# A nanobody against the helical surface of PsbQ

The surface covered on PsbQ, a photosystem II protein from Cyanophyceae, is mostly helical, with a few loop residues. It mixes aliphatic and aromatic side chains with polar and charged ones. The binder is a 121-residue nanobody (VHH). All structures and binding effects here are model predictions, not experimental findings.

Target sequence: MLRVPGVVADLTTSLTVEEKVAFRRQSIRVMKEQFELATVAAKAQDYAIARDNFFVPGRRIWFMFGGTIKRQSPTLYEPLQSRLNRINTSLGQSRPQQNALMSDLQEVNRLMQQAVTTSDANL

Starting nanobody: QVQLVESGGGLVQAGGSLRLSCTASGYTVILFNVAWYRQAPGKERELVAAIGIFGRTNYADSVKGRFTISRDNTKNTVSLQMDSLKPEDTAVYYCNAQFLMGGDSPVEEFWGQGTQVTVSS

Predicted complex (target, then binder):
């Protein structure tokens, strides 16, 4: 079990409203970058690397901020959630179907561009 | 996986300076709290300095005024400038990155392999 000294943990627990918005915006950009790295790895059929980038921190960031995306753009949220669930299932298998996985990842990457734009435009 | 690589350690005379760097590969450190810890032989690992995602810092009392932690997100690097070094600062220095979301336990934590700092009289 990981342990965090209170001094280090405190660096993020008392964020101002402005800092919370900035943290969300930065997190969504990191999520986009992680899914792009997973896509590059999956294209090369390096599925261990693809899993590393997709699940952590990529999917964890989605867990944190997917609800905010849903409120800000429901028409973006639904297809993104659907594709992420399919990718999650595919990368959980030892032998993903390459063409289907790549199609889903490419669509996620396109939608993530819109997610960054939506997040930047809202408080 | 995330790999943290420390550099800048070495041998220096008391009163001298060193600059340690911690560079992350595989992931960006933008969302991580980053800290330097040190461990001298026979002692417990102790926090030296930490920097948050928005630049808030904390320092151990023993290094305040002598050490400065900074981050450069464009280089994916966190640095520890160590001035006015004392023999008591001799230790292996470790870079630590923690991804924290709403709790006291990090979602992810990574450690570097460490870099030796030796301060001679």
């Amino acid at each position: 079990m990981l342990r965090v000294p209170g001094v280090v943990a405190d660096l993020t627990t008392s964020l101002t409203v402005e800092e919370k918005v900035a943290f969300r915006r930065q997190s969504i950009r990191v999520m986009k970058e992680q899914f792009e790295l997973a896509t590059v790895a999956a294209k090369a059929q390096d599925y261990a690397i693809a899993r590393d980038n997709f699940f952590v921190p990529g999917r964890r960031i989605w867990f944190m901020f997917g609800g905010t995306i849903k409120r800000q753009s429901p028409t973006l949220y639904e297809p993104l959630q659907s594709r992420l669930n399919r990718i999650n299932t595919s990368l959980g298998q030892s032998r993903p179907q390459q063409n289907a996985l790549m199609s889903d990842l490419q669509e996620v990457n396109r939608l993530m561009q819109q997610a960054v734009t939506t997040s930047d435009a809202n408080l | 996986q995330v790999q943290l690589v420390e550099s800048g350690g070495g041998l220096v005379q008391a009163g001298g300076s060193l600059r340690l760097s911690c560079t992350a590969s595989g992931y960006t450190v933008i969302l991580f709290n980053v800290a330097w810890y040190r461990q001298a032989p026979g002692k417990e690992r102790e926090l030296v300095a930490a920097i948050g995602i928005f630049g808030r810092t904390n320092y151990a009392d023993s290094v305040k005024g002598r050490f400065t932690i900074s981050r450069d997100n464009t280089k994916n690097t966190v640095s520890l400038q160590m001035d006015s070094l004392k023999p008591e600062d001799t230790a292996v220095y470790y870079c630590n990155a923690q991804f924290l979301m709403g709790g006291d336990s990090p979602v992810e934590e990574f450690w570097g392999q460490g870099t030796q700092v030796t301060v001679s009289s």

Numbering is sequential along each chain and follows no antibody scheme. Replacements always refer to the binder, and each mutant is compared with the template, the best design up to that point. The first template is the starting nanobody, for which no reliable binding pose is predicted.

## CDR1 and CDR3 along the target helices

The first mutant combines L31I in CDR1 with L100M and G102L in CDR3, and it is predicted to bind better than the start. A defined pose appears, with binder I31 against target F23, Q26, V30 and I61. Binder M100 only grazes target T12, as L102 does target M64. The largely nonpolar patch around I31 plausibly suits a branched hydrocarbon side chain, but the gain cannot be assigned to one replacement. This mutant becomes the template.

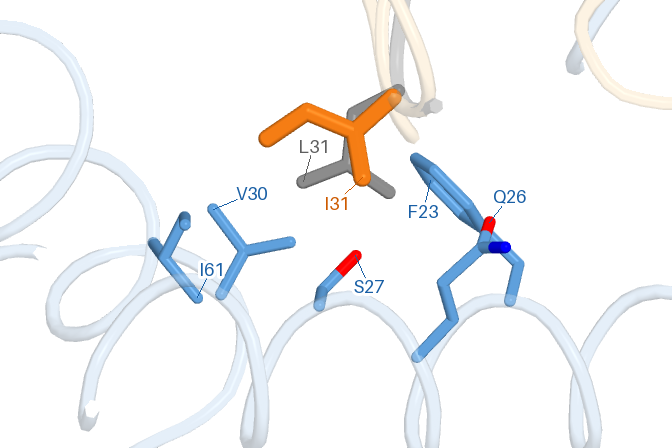
L31I beside target F23, Q26, S27, V30 and I61, with the old side chain gray, the new one orange and target residues blue. The close-ups each come from a single predicted structure, whose polar contacts are dashed; some don't hold up in repeat predictions, and the text doesn't count them.

With N33S in CDR1 and L102Y and F110V in CDR3, the predicted effect is strongly negative. In the template, binder N33 rests on target V8 and hydrogen-bonds to its backbone, F110 lies on target V56, and L102 brushes target M64. The mutant has no dependable pose. Serine may be too short for that hydrogen bond, and valine offers less surface than phenylalanine. The template is retained.

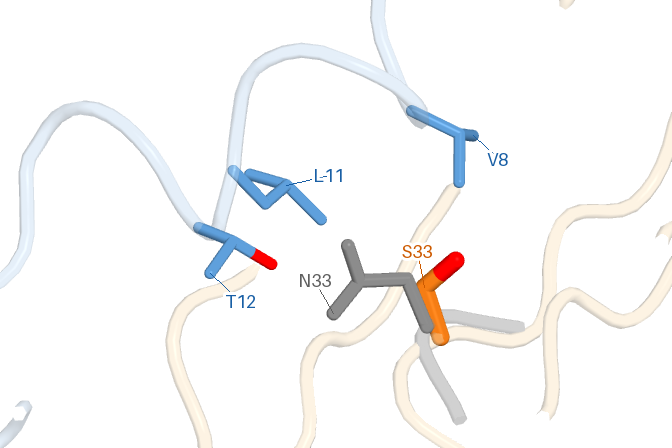
N33S, laid onto the template's pose, with target V8, L11 and T12.

A mutant carrying Y27A in CDR1 and F99L and E108D in CDR3 outperforms the template in silico. Binder A27 keeps the tyrosine's contact with target P57 but gives up target V56. Position 99 moves from target F23 and I61 to R60 and M64, and binder M100 settles onto target T12. Where binder E108 merely lay against target V56 and R60, D108 forms a salt bridge with R60. The shorter acid may place its charge better, although its contribution is not isolated. All three replacements are carried forward.

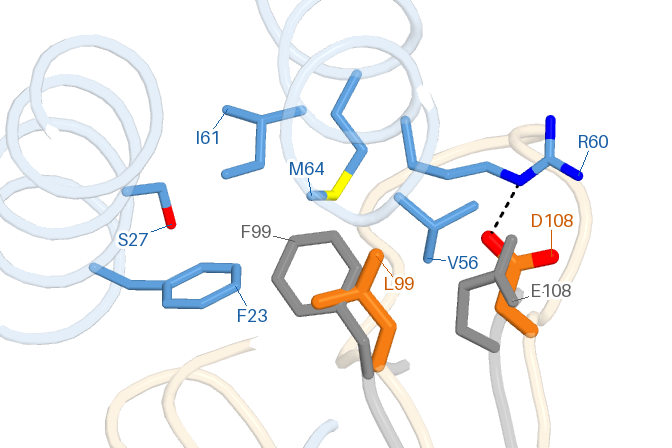
F99L and E108D with target F23, S27, V56, R60, I61 and M64.

## CDR3 near target R60 and F63

S105E alone, in CDR3, ranks about the same as the template. The serine sits against target F63, whereas the glutamate makes only a glancing contact with it. The added charge finds no recognizable partner, which may explain the neutral result. The template keeps S105.

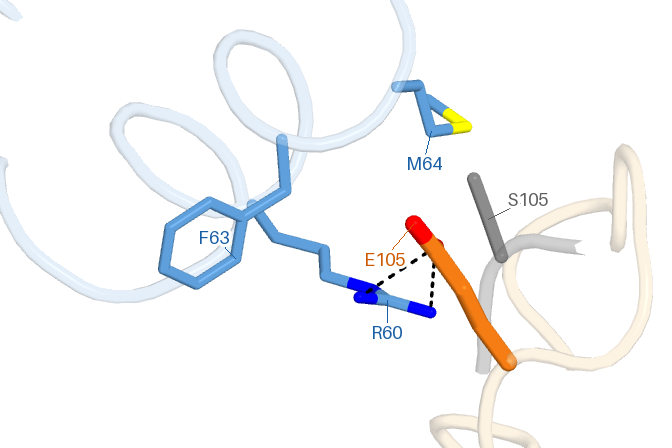
S105E with target R60, F63 and M64.

The combination of T28G in CDR1 with L99N and S105D in CDR3 is predicted to bind far worse. Binder T28 had contacted target V30, L99 target R60 and M64, and S105 target F63, but the mutant cannot be placed reliably. Glycine removes a side chain, and asparagine puts a polar amide where leucine offered nonpolar packing. Either could be costly, and the mutant is set aside.

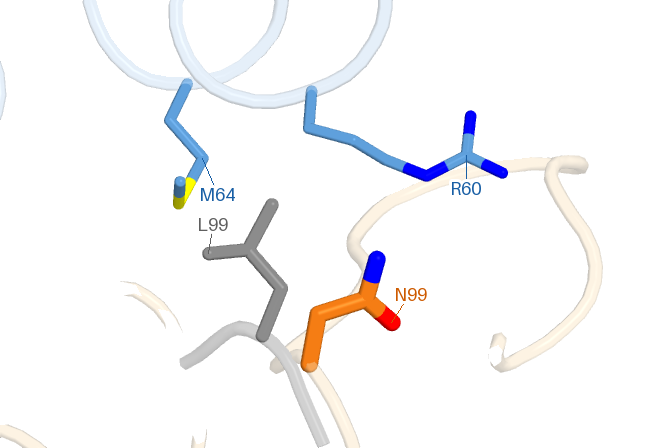
L99N with target R60 and M64.

## CDR2 and CDR3 around the target's N-terminal segment

G52I and F54K in CDR2, together with M100T in CDR3, rank much worse and leave no settled pose. In the template, binder F54 spreads across target L15, E19, A22 and F23, G52 lies just within reach of target L11, and M100 meets target T12. Lysine could in principle pair with target E19, but it lacks the ring's broad face, while isoleucine may crowd the space at position 52. None is kept.

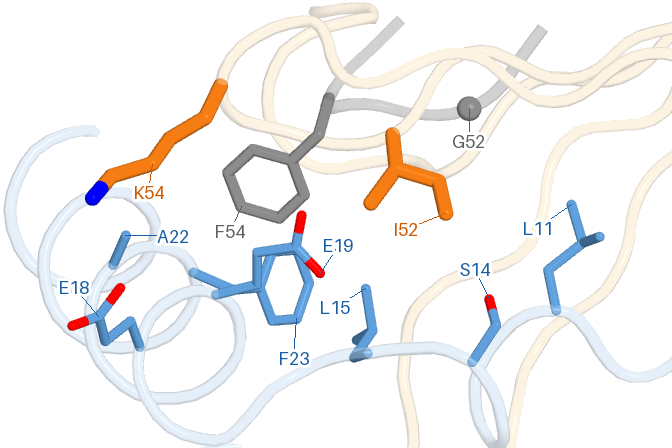
F54K and G52I with target L11, S14, L15, E18, E19, A22 and F23.

Introducing A50W in CDR2 with P106F and V107D in CDR3 has a strongly negative predicted effect. Binder A50 lightly touches target V7, V8 and L11, while P106 and V107 have no persistent target contact. No reliable pose survives. Tryptophan may not fit where alanine does, and the other replacements could alter the shape of CDR3. The template stands.

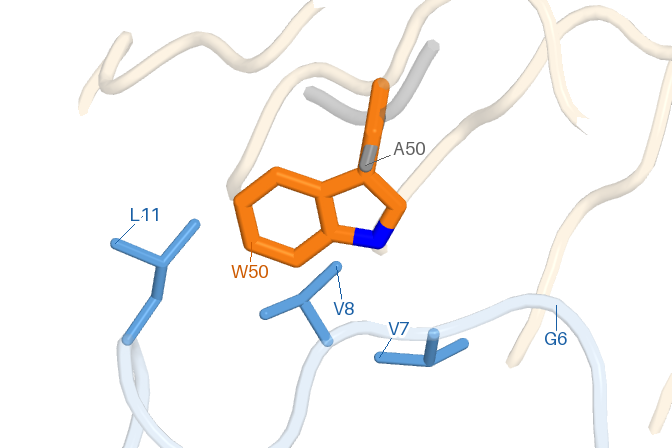
A50W with target G6, V7, V8 and L11.

The next mutant, G52P in CDR2 with N96Y and P106Q in CDR3, underperforms in silico by a wide margin. Of the original residues, only binder G52 reaches the target, faintly at L11, so direct contacts do little to explain the loss of a defined pose. Adding one proline and removing another may disturb the loop backbones. The mutant is dropped.

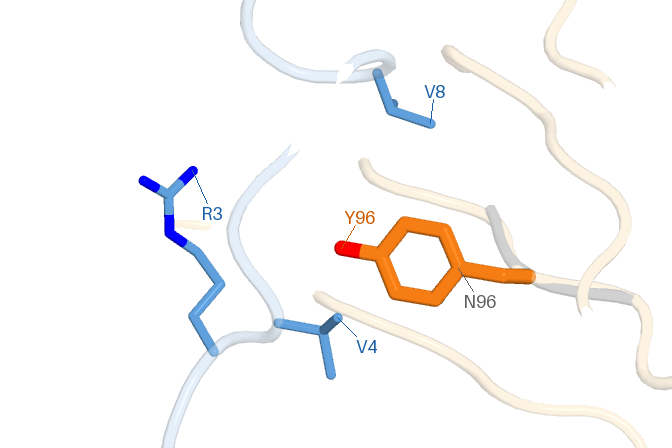
N96Y, laid onto the template's pose, with target R3, V4 and V8.

## The three loops around target F23

With I31L in CDR1 and M100G and V107G in CDR3, the nanobody is predicted to bind worse. Binder L31 meets the same target residues as I31, namely F23, Q26, S27, V30 and I61. Binder G100 only skims target T12, F23 and M64, where methionine had rested on T12, and position 107 still has no lasting contact.

Binder R56 gains a hydrogen bond to the backbone of target S14, but binder A27 leaves target P57 and binder M101 leaves target M64. Two new glycines may make CDR3 too flexible, though a poorer fit of leucine cannot be excluded. The template is unchanged.

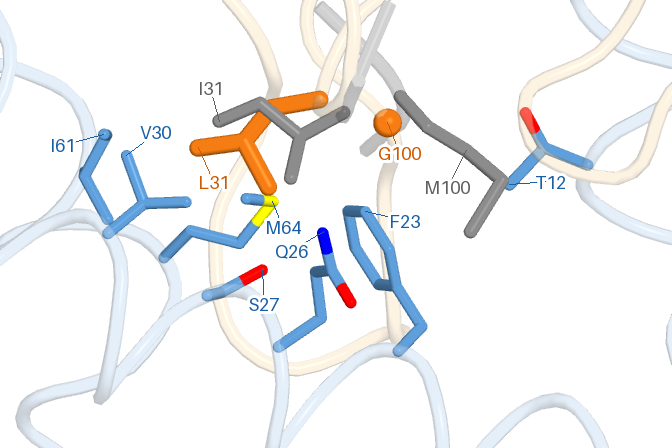
I31L and M100G with target T12, F23, Q26, S27, V30, I61 and M64.

F54L in CDR2, combined with S105M and D108Y in CDR3, ranks far worse. The original binder residues supply the ring over target L15, E19, A22 and F23, a contact with target F63, and the salt bridge to target R60, respectively. The mutant has no credible pose. Leucine is nonpolar but smaller than phenylalanine, and tyrosine cannot replace aspartate's charge, so either loss might contribute. These replacements are discarded.

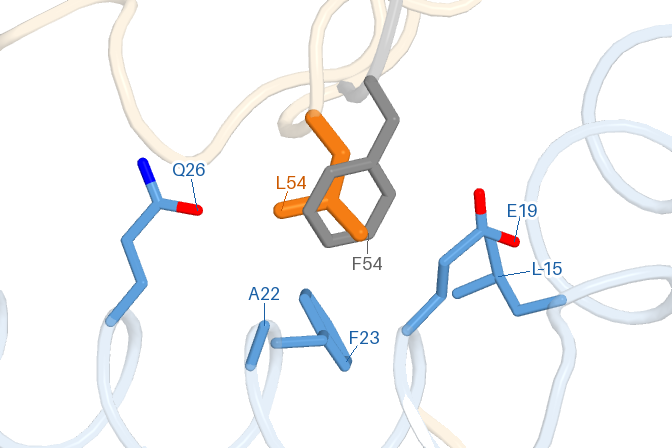
F54L with target L15, E19, A22, F23 and Q26.

For I31V in CDR1, A50L in CDR2 and F110Y in CDR3, the predicted effect is strongly negative, and the pose becomes uncertain. Valine may underfill the patch that binder I31 occupies between target F23, V30 and I61. Leucine adds bulk near target V7, V8 and L11, and tyrosine adds a hydroxyl to the ring that lay on target V56. Their effects cannot be separated, and the template remains.

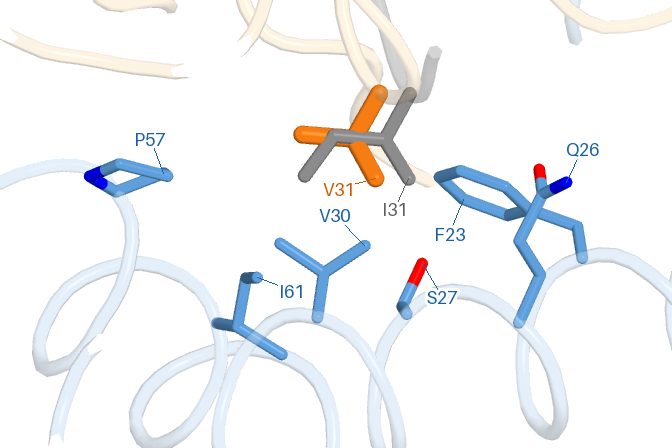
I31V with target F23, Q26, S27, V30, P57 and I61.

A mutant with I30V in CDR1 and S105E and V107A in CDR3 is predicted to bind better. Binder V30 contacts target Q26 as isoleucine did, E105 lies on target F63 as serine did, and A107 makes no steady contact. Binder P106 gains a backbone hydrogen bond to target R60, while binder N33 and Q98 lose their packing against target V8. Because S105E was neutral alone, the gain probably involves the other replacements or the combination, perhaps through a shift in CDR3. This mutant is the new template.

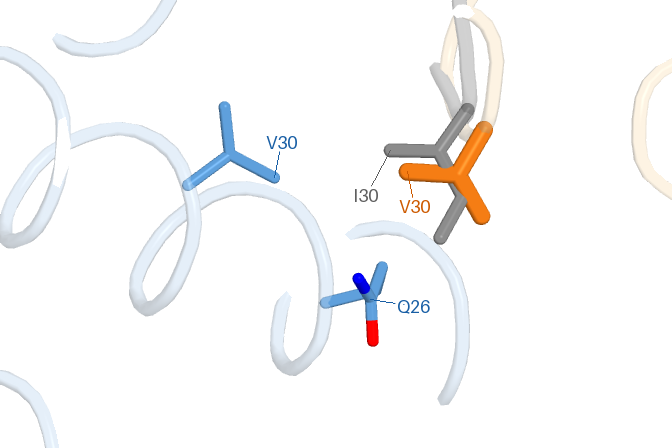
I30V with target Q26 and V30.

The single CDR2 replacement I53V outperforms that template in silico. Both side chains contact target F23, and binder Q1 in the framework now reaches target D52. Valine is one methylene smaller and may let the binder seat more closely, although the local contacts do not show why it helps. V53 is carried forward.

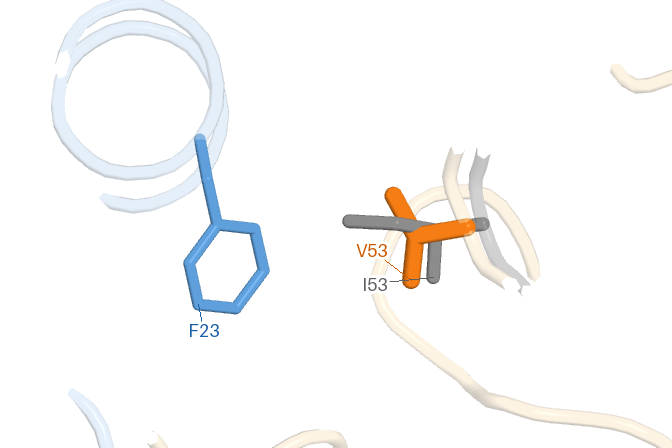
I53V with target F23.

T28M in CDR1 with G52F and F54N in CDR2 underperforms heavily in silico, yielding no trustworthy pose. Methionine lengthens the side chain that met target V30, phenylalanine adds a ring near target L11, and asparagine removes the ring covering target L15, E19, A22 and F23. The result fits a need for little bulk at binder position 52 and an aromatic at 54, without proving either. The template is kept.

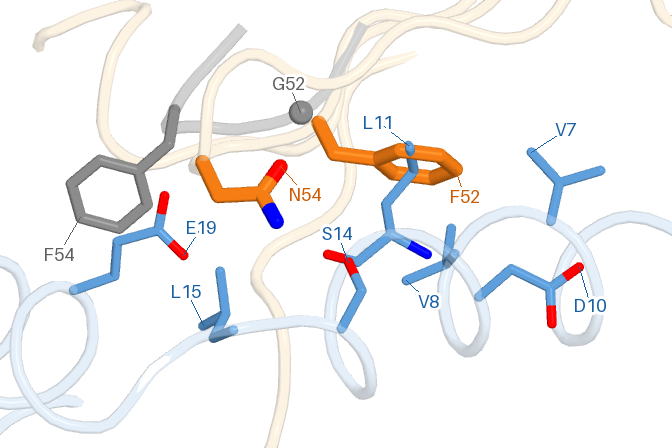
F54N and G52F, laid onto the template's pose, with target V7, V8, D10, L11, S14, L15 and E19.

## CDR3 against target M64

On its own, M101L in CDR3 ranks worse. Leucine preserves the methionine's contact with target M64, and binder I31 picks up target S27, so the contacts do not account for the decline. An unbranched, flexible chain may simply fit this spot better. M101 stays.

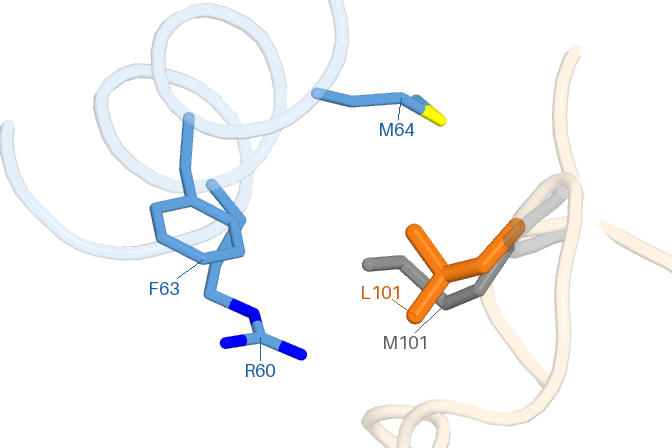
M101L with target R60, F63 and M64.

M101Y, at the same position, is predicted to bind far worse. Tyrosine also meets target M64, and binder I31 again gains target S27. However, binder L99 loses its packing on target P57, and binder D108 and F110 lose theirs on target V56. The rigid ring may push CDR3 out of position, consistent with a site that favors methionine's flexibility. The replacement is rejected.

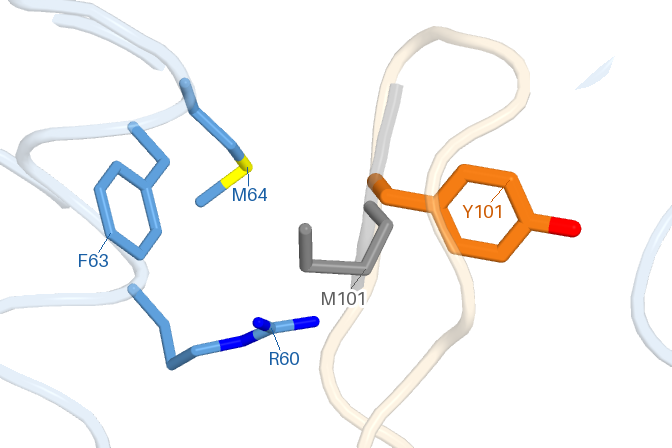
M101Y with target R60, F63 and M64.

## The whole interface

The best design is the template established by I53V. It ranks far better than the start and has a confidently predicted interface. It carries Y27A, I30V, L31I, I53V, F99L, L100M, G102L, S105E, V107A and E108D.

Final nanobody: QVQLVESGGGLVQAGGSLRLSCTASGATVVIFNVAWYRQAPGKERELVAAIGVFGRTNYADSVKGRFTISRDNTKNTVSLQMDSLKPEDTAVYYCNAQLMMLGDEPADEFWGQGTQVTVSS

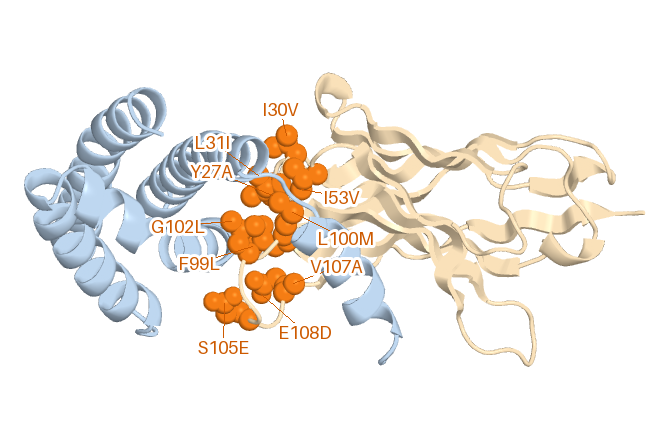
The final complex, with the target pale blue, the binder pale orange and side chains that differ from the start as orange spheres.

The predictions favor nonpolar coverage of target F23 from all three loops. Binder I31 bridges it to target V30, P57 and I61, aromatic F54 links it to target L15, E19 and A22, and V53, M100 and L102 complete the cluster. Along the neighboring target surface, the favored binder residues are leucine at 99 against P57 and R60, methionine at 101 against M64, and phenylalanine at 110 against V56. Complementary charges accompany this packing, with binder D108 paired to target R60 and binder R56 to target E19.

Single replacements give the clearest guidance: valine over isoleucine at binder position 53, and methionine over leucine or tyrosine at 101. More tentatively, since the evidence comes from combined replacements, the predictions favor keeping binder A50 and G52 small and retaining P106. They argue against removing the ring at 54, the acid at 108 or the nonpolar side chain at 99.